# Nanobody variants against ribosomal protein uS17

The nanobody covers a mostly β-strand surface and an adjoining N-terminal loop of small ribosomal subunit protein uS17 from Nitrosococcus oceani. This surface mixes exposed hydrophobic side chains with polar and charged ones.

Target sequence: MSDQEKISHTVIGRVVSDKMDKTITVLIERKVAHSLYKKYVRRFTKLHAHDENNECRMGDIVAIAGTRPLSKTKAWKLVDILERAR

Starting nanobody sequence: QVQLQESGGGLVQAGGSLRLSCTTSGFTSDTYVDSWFRQAPGEEREFVGAITSKEGNTDYADSVKGRFTISRDNAKNTFYLQMNSLKTEDTAVYYCARLHSVGRPRIRRVWGQGTQVTVSS

Predicted structure:
């Protein structure tokens, strides 16, 4: 019904920090085409996401979705934990 | 009435390749995460890889990274798992899944029936 409940702009990445209350840092790897010889290079971006129940641990593979900003640096929320770290 | 149906499983020798398909129907959202999981006898279901609907962002379990590739063909409502350099450890029932919104505040994962992949030495 409302825009706040719609999943949009979802990305997959790995948790690299779980030290903040209800906040995870997720590392997103993307392959970006380089101009020459159709070669791909890796690009990495860190995003902050809301983890309401502190479910995530460092190393987990997660899906996060764009939301209305919860703070200046947190505009994503945890949608799913795809794989637990060992 | 949403459905996922896997196909393409079978017996393959180690070092070989196999492509699994997952046909989707009945979904209305254009935002979802498609994924593959697998389960060996006596073990928990484990994540293999996933792809997002719009941007095609992917990630994979470390055990399959570099060997497996997820792709999709939206015209056929189908996504795929290309498995290369197969090992006996890859033997499992493979499940496709879709994580989608079904309304506020519900996000649901839907599973396929599973398809057996057996890798012989």
């Amino acid at each position: 019904m409302s825009d706040q409940e719609k999943i949009s702009h979802t990305v997959i990445g790995r948790v690299v920090s779980d030290k903040m209350d209800k906040t995870i840092t997720v590392l997103i790897e993307r392959k970006v085409a380089h101009s020459l010889y159709k070669k791909y290079v890796r690009r990495f971006t860190k995003l902050h996401a809301h983890d309401e129940n502190n479910e995530c641990r460092m190393g987990d593979i997660v899906a996060i979705a764009g939301t209305r900003p919860l703070s200046k640096t947190k505009a994503w929320k945890l949608v799913d934990i795809l794989e637990r770290a060992r | 009435q949403v459905q996922l149906q896997e196909s393409g499983g079978g017996l393959v020798q180690a070092g070989g390749s196999l492509r699994l398909s997952c046909t989707t129907s009945g979904f209305t959202s254009d935002t979802y995460v498609d994924s593959w999981f697998r389960q060996a006898p006596g073990e928990e279901r484990e994540f293999v890889g996933a792809i997002t609907s719009k941007e095609g962002n992917t990630d994979y379990a470390d055990s399959v990274k570099g060997r497996f590739t997820i792709s999709r063909d939206n015209a056929k409502n189908t996504f795929y798992l290309q498995m290369n350099s197969l090992k006996t450890e890859d033997t499992a029932v493979y499940y496709c899944a879709r994580l989608h919104s079904v309304g506020r505040p519900r996000i649901r994962r839907v599973w396929g029936q599973g398809t057996q992949v057996t890798v012989s030495s």

Numbering is sequential along each chain, with no antibody scheme. Initially, the binder's CDR1 and CDR2 lie along target Ile7 to Arg14, CDR3 reaches target Ile7, Val79 and Asp80, and framework Phe47 rests against target Ile61, Leu82 and Glu83.

All structures and effects come from comparing computed predictions, not from measurement. Each candidate makes replacements in the incumbent, the best binder so far, and is judged against it.

## 1. Val33 to Phe, Asn57 to Gln, Arg109 to Met

After these replacements, the binder is predicted to bind far more loosely. In the incumbent, Val33 contacts target Thr10 and Ile12, Asn57 hydrogen-bonds to that isoleucine's backbone, and Arg109 forms a salt bridge with target Asp80. The candidate cannot be placed reliably, and the effects of bulk, reach and charge cannot be separated.

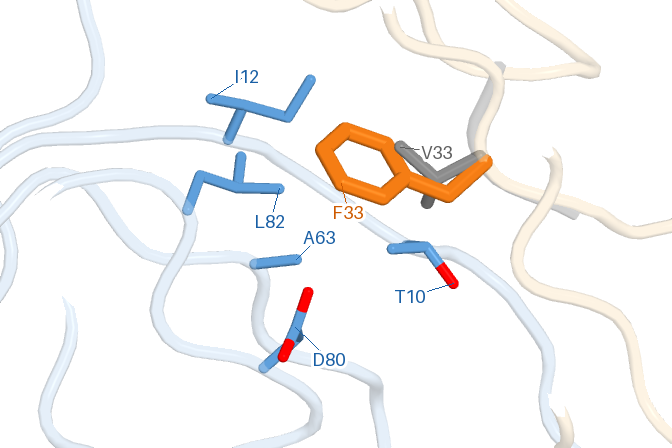
Val33 to Phe is overlaid on the incumbent's pose, with the old side chain gray, the new one orange, and target Thr10, Ile12, Ala63, Asp80 and Leu82 blue. Here and below, any dashes link polar atoms that lie close in one sampled model; the discussion ignores those that don't recur across predictions.

## 2. Arg104 to Gly

The Gly104 variant is expected to bind more strongly and becomes the incumbent. Arg104 in CDR3 lies against target Met1, whereas glycine only grazes target Glu5, Lys6 and Ile7. Binder Thr31 gains contact with target His9, and binder Lys54 hydrogen-bonds to the backbone of target Ser8. Removing a long side chain may let the loops settle closer.

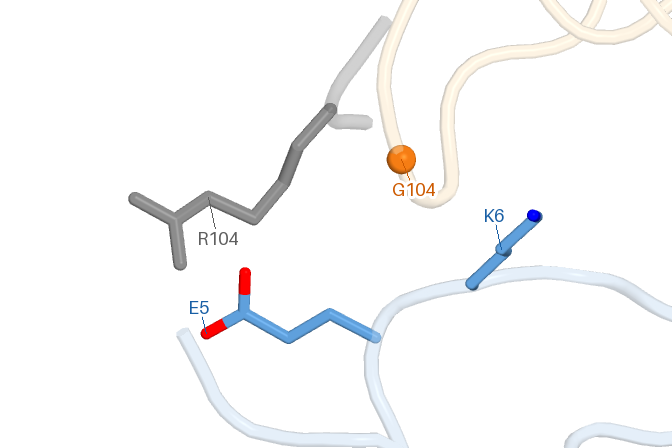
Arg104 to Gly appears near target Glu5 and Lys6, with the old binder overlaid on the new pose.

## 3. Ile51 to Asn, Arg109 to Ser

This pair is predicted to be strongly affinity-reducing. Ile51 in CDR2 only brushes target Ile12, while Arg109 pairs with target Asp80. No dependable pose emerges. Serine cannot supply the salt bridge, and a polar residue at 51 might also unsettle the nanobody's own packing.

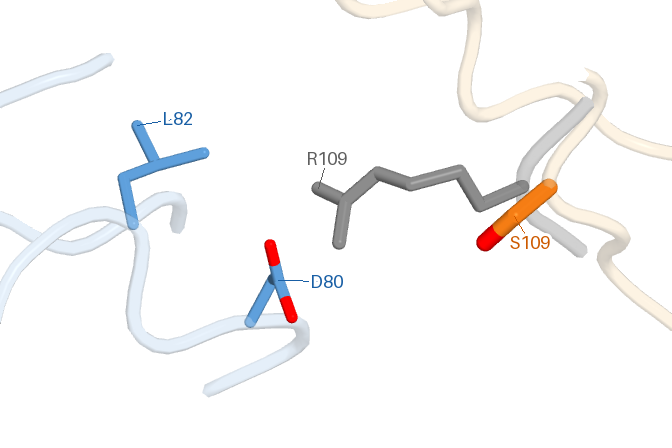
Arg109 to Ser is overlaid on the incumbent's pose beside target Asp80 and Leu82.

## 4. Arg109 to Lys

The modelled grip of the Lys109 variant neither tightens nor loosens appreciably, so the incumbent stays. Lysine keeps the positive charge, but the binder docks differently, and position 109 loses its bridge to target Asp80 without finding a steady partner. These contacts do not explain the even result.

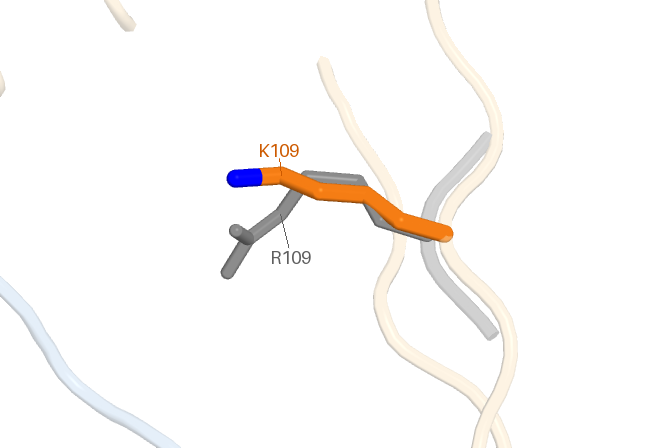
Arg109 to Lys is shown with the old binder on the new pose and no target residue close enough to draw.

## 5. Tyr32 to Val, Asn57 to Asp, Arg109 to Ala

After these replacements, predicted binding is much looser. Tyr32 hardly meets target Thr10, but Asn57 bonds to the backbone of target Ile12 and Arg109 pairs with target Asp80. The candidate's placement is uncertain. Aspartate lacks asparagine's hydrogen-bond donor and alanine has no charge, so either loss could contribute.

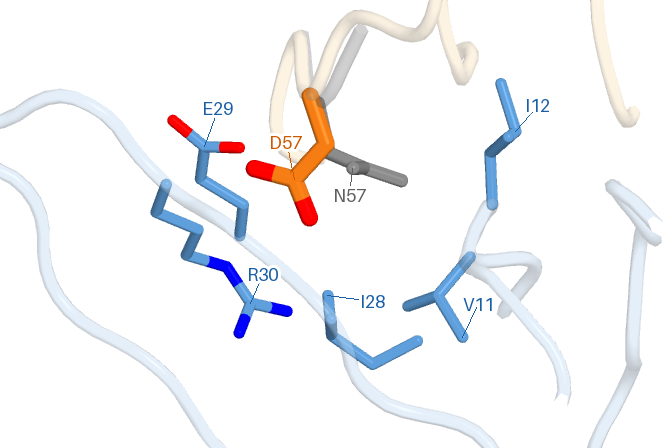
Asn57 to Asp is overlaid on the incumbent's pose among target Val11, Ile12, Ile28, Glu29 and Arg30.

## 6. Thr52 to Ser, Glu55 to Leu, Pro105 to Val

This variant is predicted to bind less strongly. In the incumbent, Thr52 covers target Thr10 to Ile12, Glu55 forms a salt bridge with target Arg30, and Pro105 touches target Glu5. The candidate docks differently: Ser52 and the Leu55 backbone hydrogen-bond to target Asp80, while Val105 meets target Arg14. These contacts apparently do not compensate for moving CDR2 off its strand.

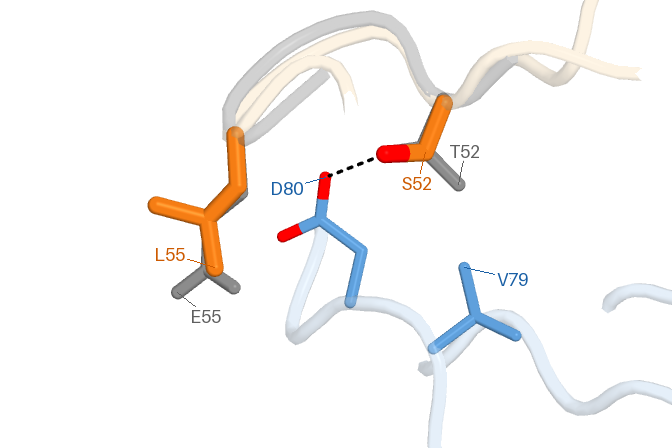
Thr52 to Ser and Glu55 to Leu appear near target Val79 and Asp80, with the old binder on the new pose.

## 7. Arg109 to Val

The prediction classes this replacement as affinity-reducing. The pose changes, the bridge to target Asp80 disappears, and valine finds no lasting contact. Since lysine is tolerated here, positive charge or a long, flexible side chain may matter.

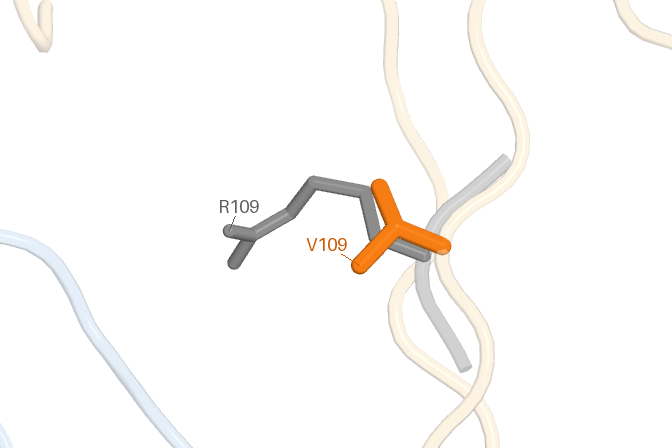
Arg109 to Val is shown with the old binder on the new pose and no target residue within drawing range.

## 8. Asn57 to Leu, Thr58 to Lys, Leu99 to Tyr

This variant's predicted grip loosens greatly. In the incumbent, Asn57 bonds to the backbone of target Ile12, Thr58 skims target Glu29, and Leu99 rests on target Asp80. Leucine at 57 cannot make that side-chain hydrogen bond, and tyrosine may crowd the interface, but without a trustworthy pose both explanations are tentative.

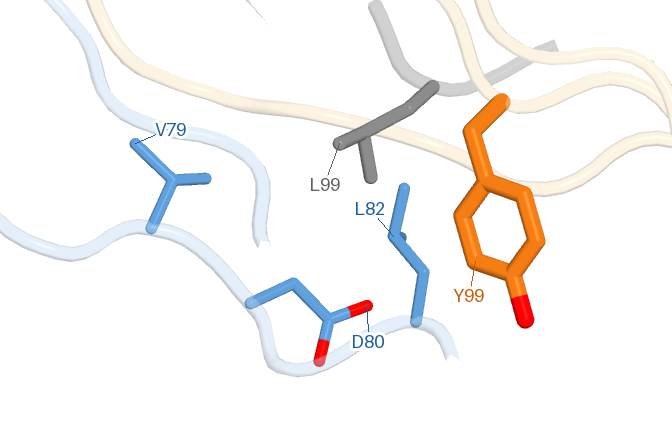
Leu99 to Tyr appears beside target Val79, Asp80 and Leu82.

## 9. Ser101 to Phe

After Ser101 to Phe, the binder is predicted to bind tighter, and the replacement is carried forward. The CDR3 serine has no consistent partner, whereas phenylalanine reaches target Ile7, Thr10, Ala65 and Val79. Its ring plausibly helps by covering this largely nonpolar patch.

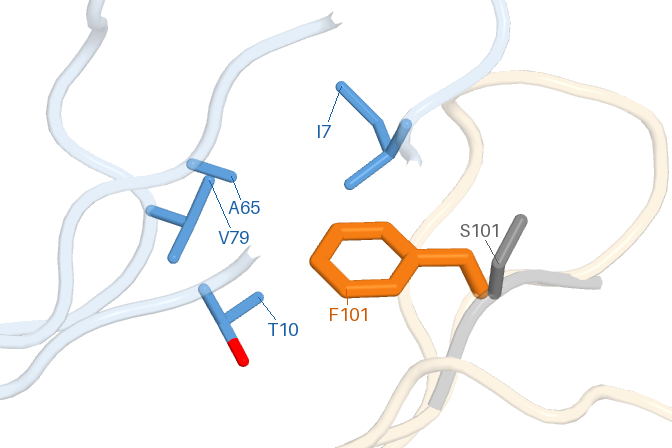
Ser101 to Phe appears among target Ile7, Thr10, Ala65 and Val79.

## 10. Glu55 to Asp

The Asp55 variant is expected to bind far less strongly. In this incumbent, Glu55 makes only glancing contact with target His9 and Thr10, yet shortening it by one methylene leaves no reliable pose. The charge is unchanged, so reach may matter, although such light contacts do not explain so large a loss.

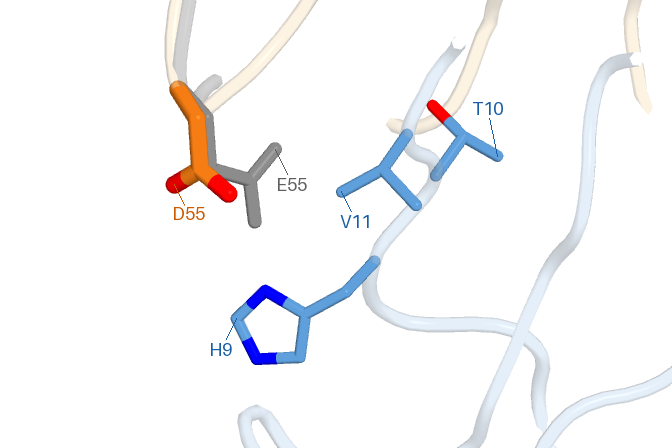
Glu55 to Asp is overlaid on the incumbent's pose near target His9, Thr10 and Val11.

## 11. Val33 to Ile

This replacement is predicted to be roughly affinity-neutral and is not kept. Valine contacts target Thr10 and Ile12, while isoleucine retains only the threonine. Binder Thr31 also loses contact with target Ser8. The site seems to accept a slightly larger branched side chain without benefiting.

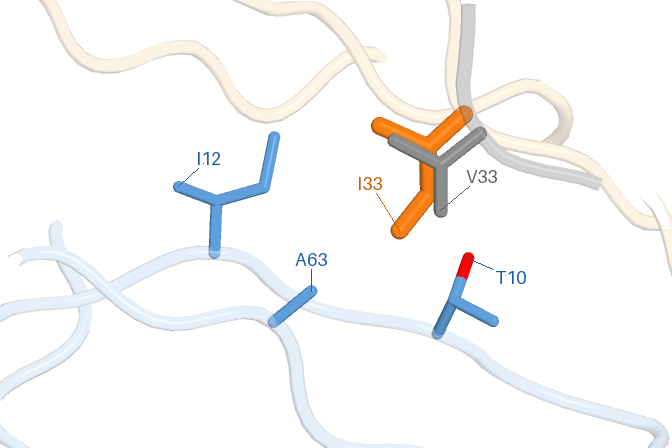
Val33 to Ile appears beside target Thr10, Ile12 and Ala63.

## 12. Thr52 to His

The grip of the His52 variant is expected to loosen sharply. Threonine fits against target Thr10, Val11 and Ile12, whereas the candidate has no convincing placement. An imidazole ring may be too bulky this close to the strand.

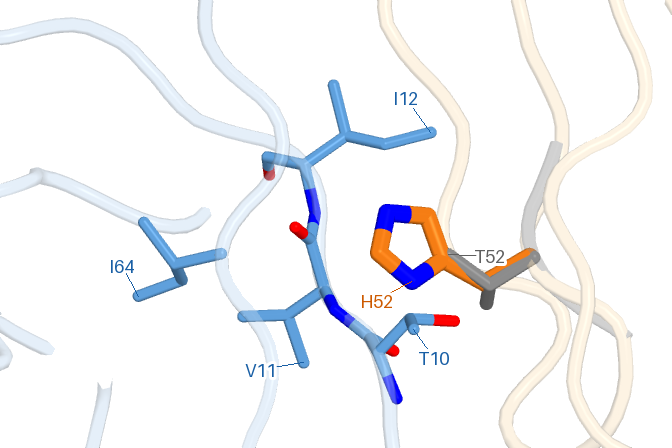
Thr52 to His is overlaid on the incumbent's pose near target Thr10, Val11, Ile12 and Ile64.

## 13. Val33 to Ile, Thr52 to Arg, Arg109 to Gln

After these replacements, computed binding is far weaker. The incumbent's Val33 and Thr52 lie on the strand around target Ile12, and its Arg109 pairs with target Asp80. The candidate's pose is unresolved. Because Ile33 alone is tolerated, suspicion falls on bulk at 52, lost charge at 109, or both.

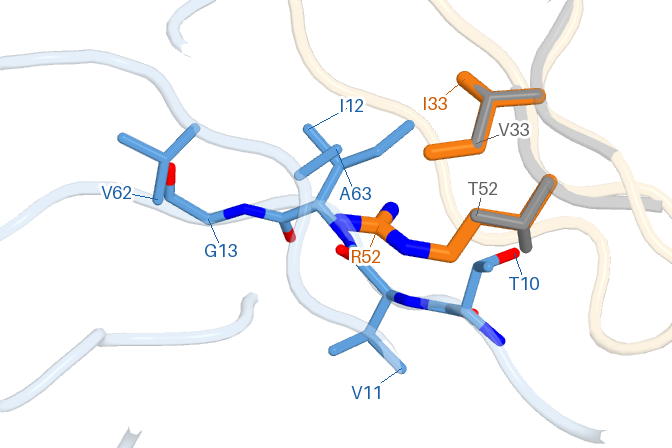
Thr52 to Arg and Val33 to Ile are overlaid on the incumbent's pose near target Thr10 through Gly13, Val62 and Ala63.

## 14. Thr31 to Asn, Ile107 to Pro

This variant is predicted to bind more strongly and becomes the incumbent. Thr31 lies against target Ile7, Ser8 and His9. Asparagine keeps the histidine contact and adds hydrogen bonds to both the backbone and side chain of target Thr10. Proline at 107 only grazes target Val79, where isoleucine makes fuller contact.

Binder Glu55 and Asp59 gain packing against target Val11 and Ile12, respectively. Binder Asn57 loses its packing against target Ile12, as does binder Phe101 against target Thr10 and Ala65. The new hydrogen bonds may outweigh these losses, but neither replacement is tested alone.

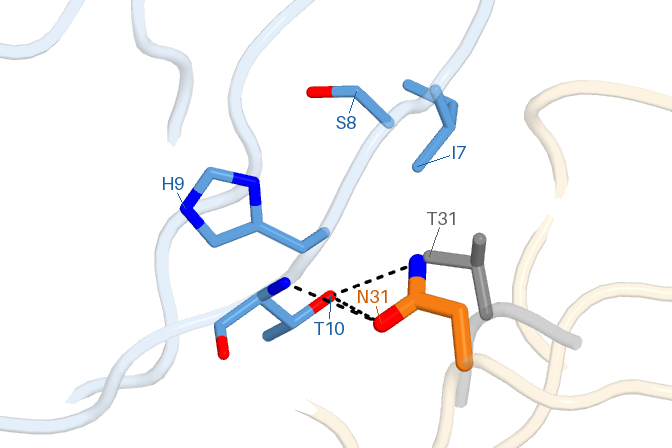
Thr31 to Asn appears alongside target Ile7, Ser8, His9 and Thr10.

## 15. Thr58 to Ile

The prediction classes this replacement as about affinity-neutral, leaving the incumbent in place. Either side chain only skims target Ile12 and Glu29. Binder Asn57 gains contact with target Val11 and a hydrogen bond to the backbone of target Glu29. Binder Thr52 and Glu55 lose packing against target Thr10 and Val11, respectively, perhaps cancelling the gain.

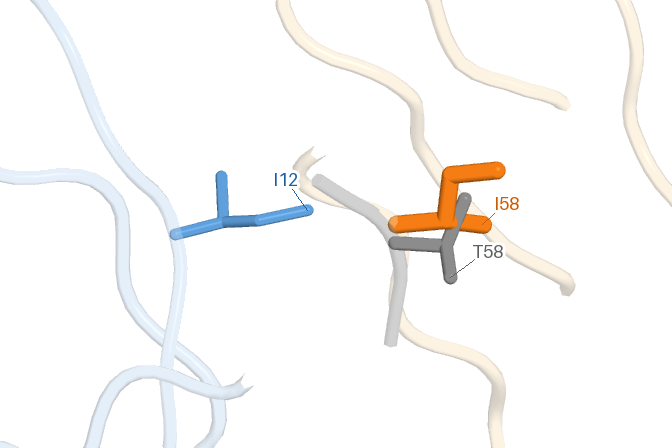
Thr58 to Ile appears beside target Ile12.

## 16. Asp59 to Glu, Val102 to Pro, Arg109 to Lys

This variant's predicted grip tightens, and all three replacements are kept. Like aspartate, Glu59 contacts target Ile12 and forms a salt bridge with target Arg14. Its longer chain also packs against target Gly13, Arg14 and Ile61, though it approaches the like charge of target Glu29.

Neither residue at 102 makes steady target contact, and Lys109 here preserves the bridge to target Asp80. Binder Pro107 gains packing against target Val79, while binder Thr52 and Leu99 lose theirs against target Thr10 and Asp80, respectively. Glutamate's reach or a stiffer CDR3 could help, but their contributions are not isolated.

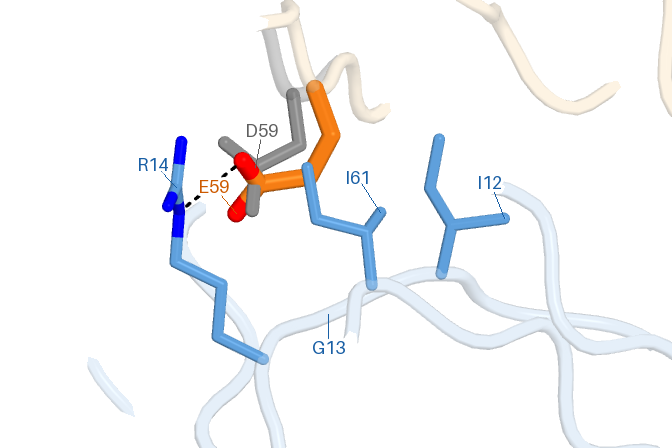
Asp59 to Glu appears among target Ile12, Gly13, Arg14 and Ile61.

## The resulting design and the target's preferences

Candidate 16 is the best overall, with a confidently modelled interface and far stronger predicted binding than the start. It carries Asn31, Glu59, Phe101, Pro102, Gly104, Pro107 and Lys109.

Final sequence: QVQLQESGGGLVQAGGSLRLSCTTSGFTSDNYVDSWFRQAPGEEREFVGAITSKEGNTEYADSVKGRFTISRDNAKNTFYLQMNSLKTEDTAVYYCARLHFPGGPRPRKVWGQGTQVTVSS

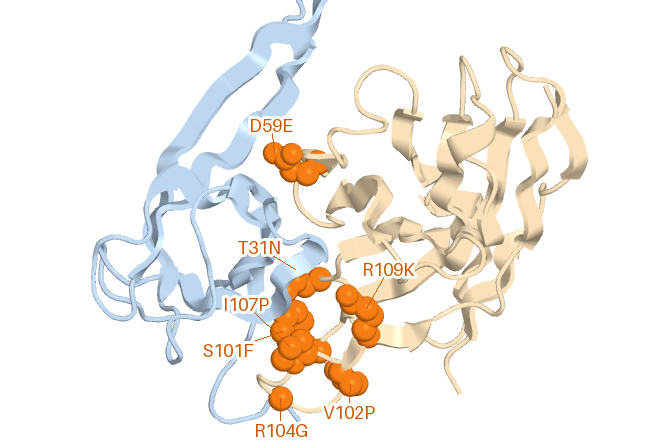
The final complex shows the target in pale blue, the binder in pale orange, and side chains that differ from the start as orange spheres.

Along the target strand from Ser8 to Arg14, the predictions favor close fit and well-placed polar groups. On the binder, that means compact branched side chains at 33 and 52, and hydrogen-bonding asparagines at 31 and 57. Binder glutamates at 55 and 59 reach target Arg30 and Arg14, with binder Tyr60 and Asp62 also engaging the latter.

Aromatic rings cover the nonpolar patches: binder Phe101 lies over target Ile7 and Val79, and binder Phe47, never varied, over target Ile61 and Leu82. In CDR3, the predictions also favor glycine over arginine at 104, and a positive side chain at 109 facing target Asp80.

They disfavor bulk at binder position 52, a shorter acid at 55 and an uncharged residue at 109. Replacing binder Asn57 also looks risky, although that evidence comes only from combined replacements.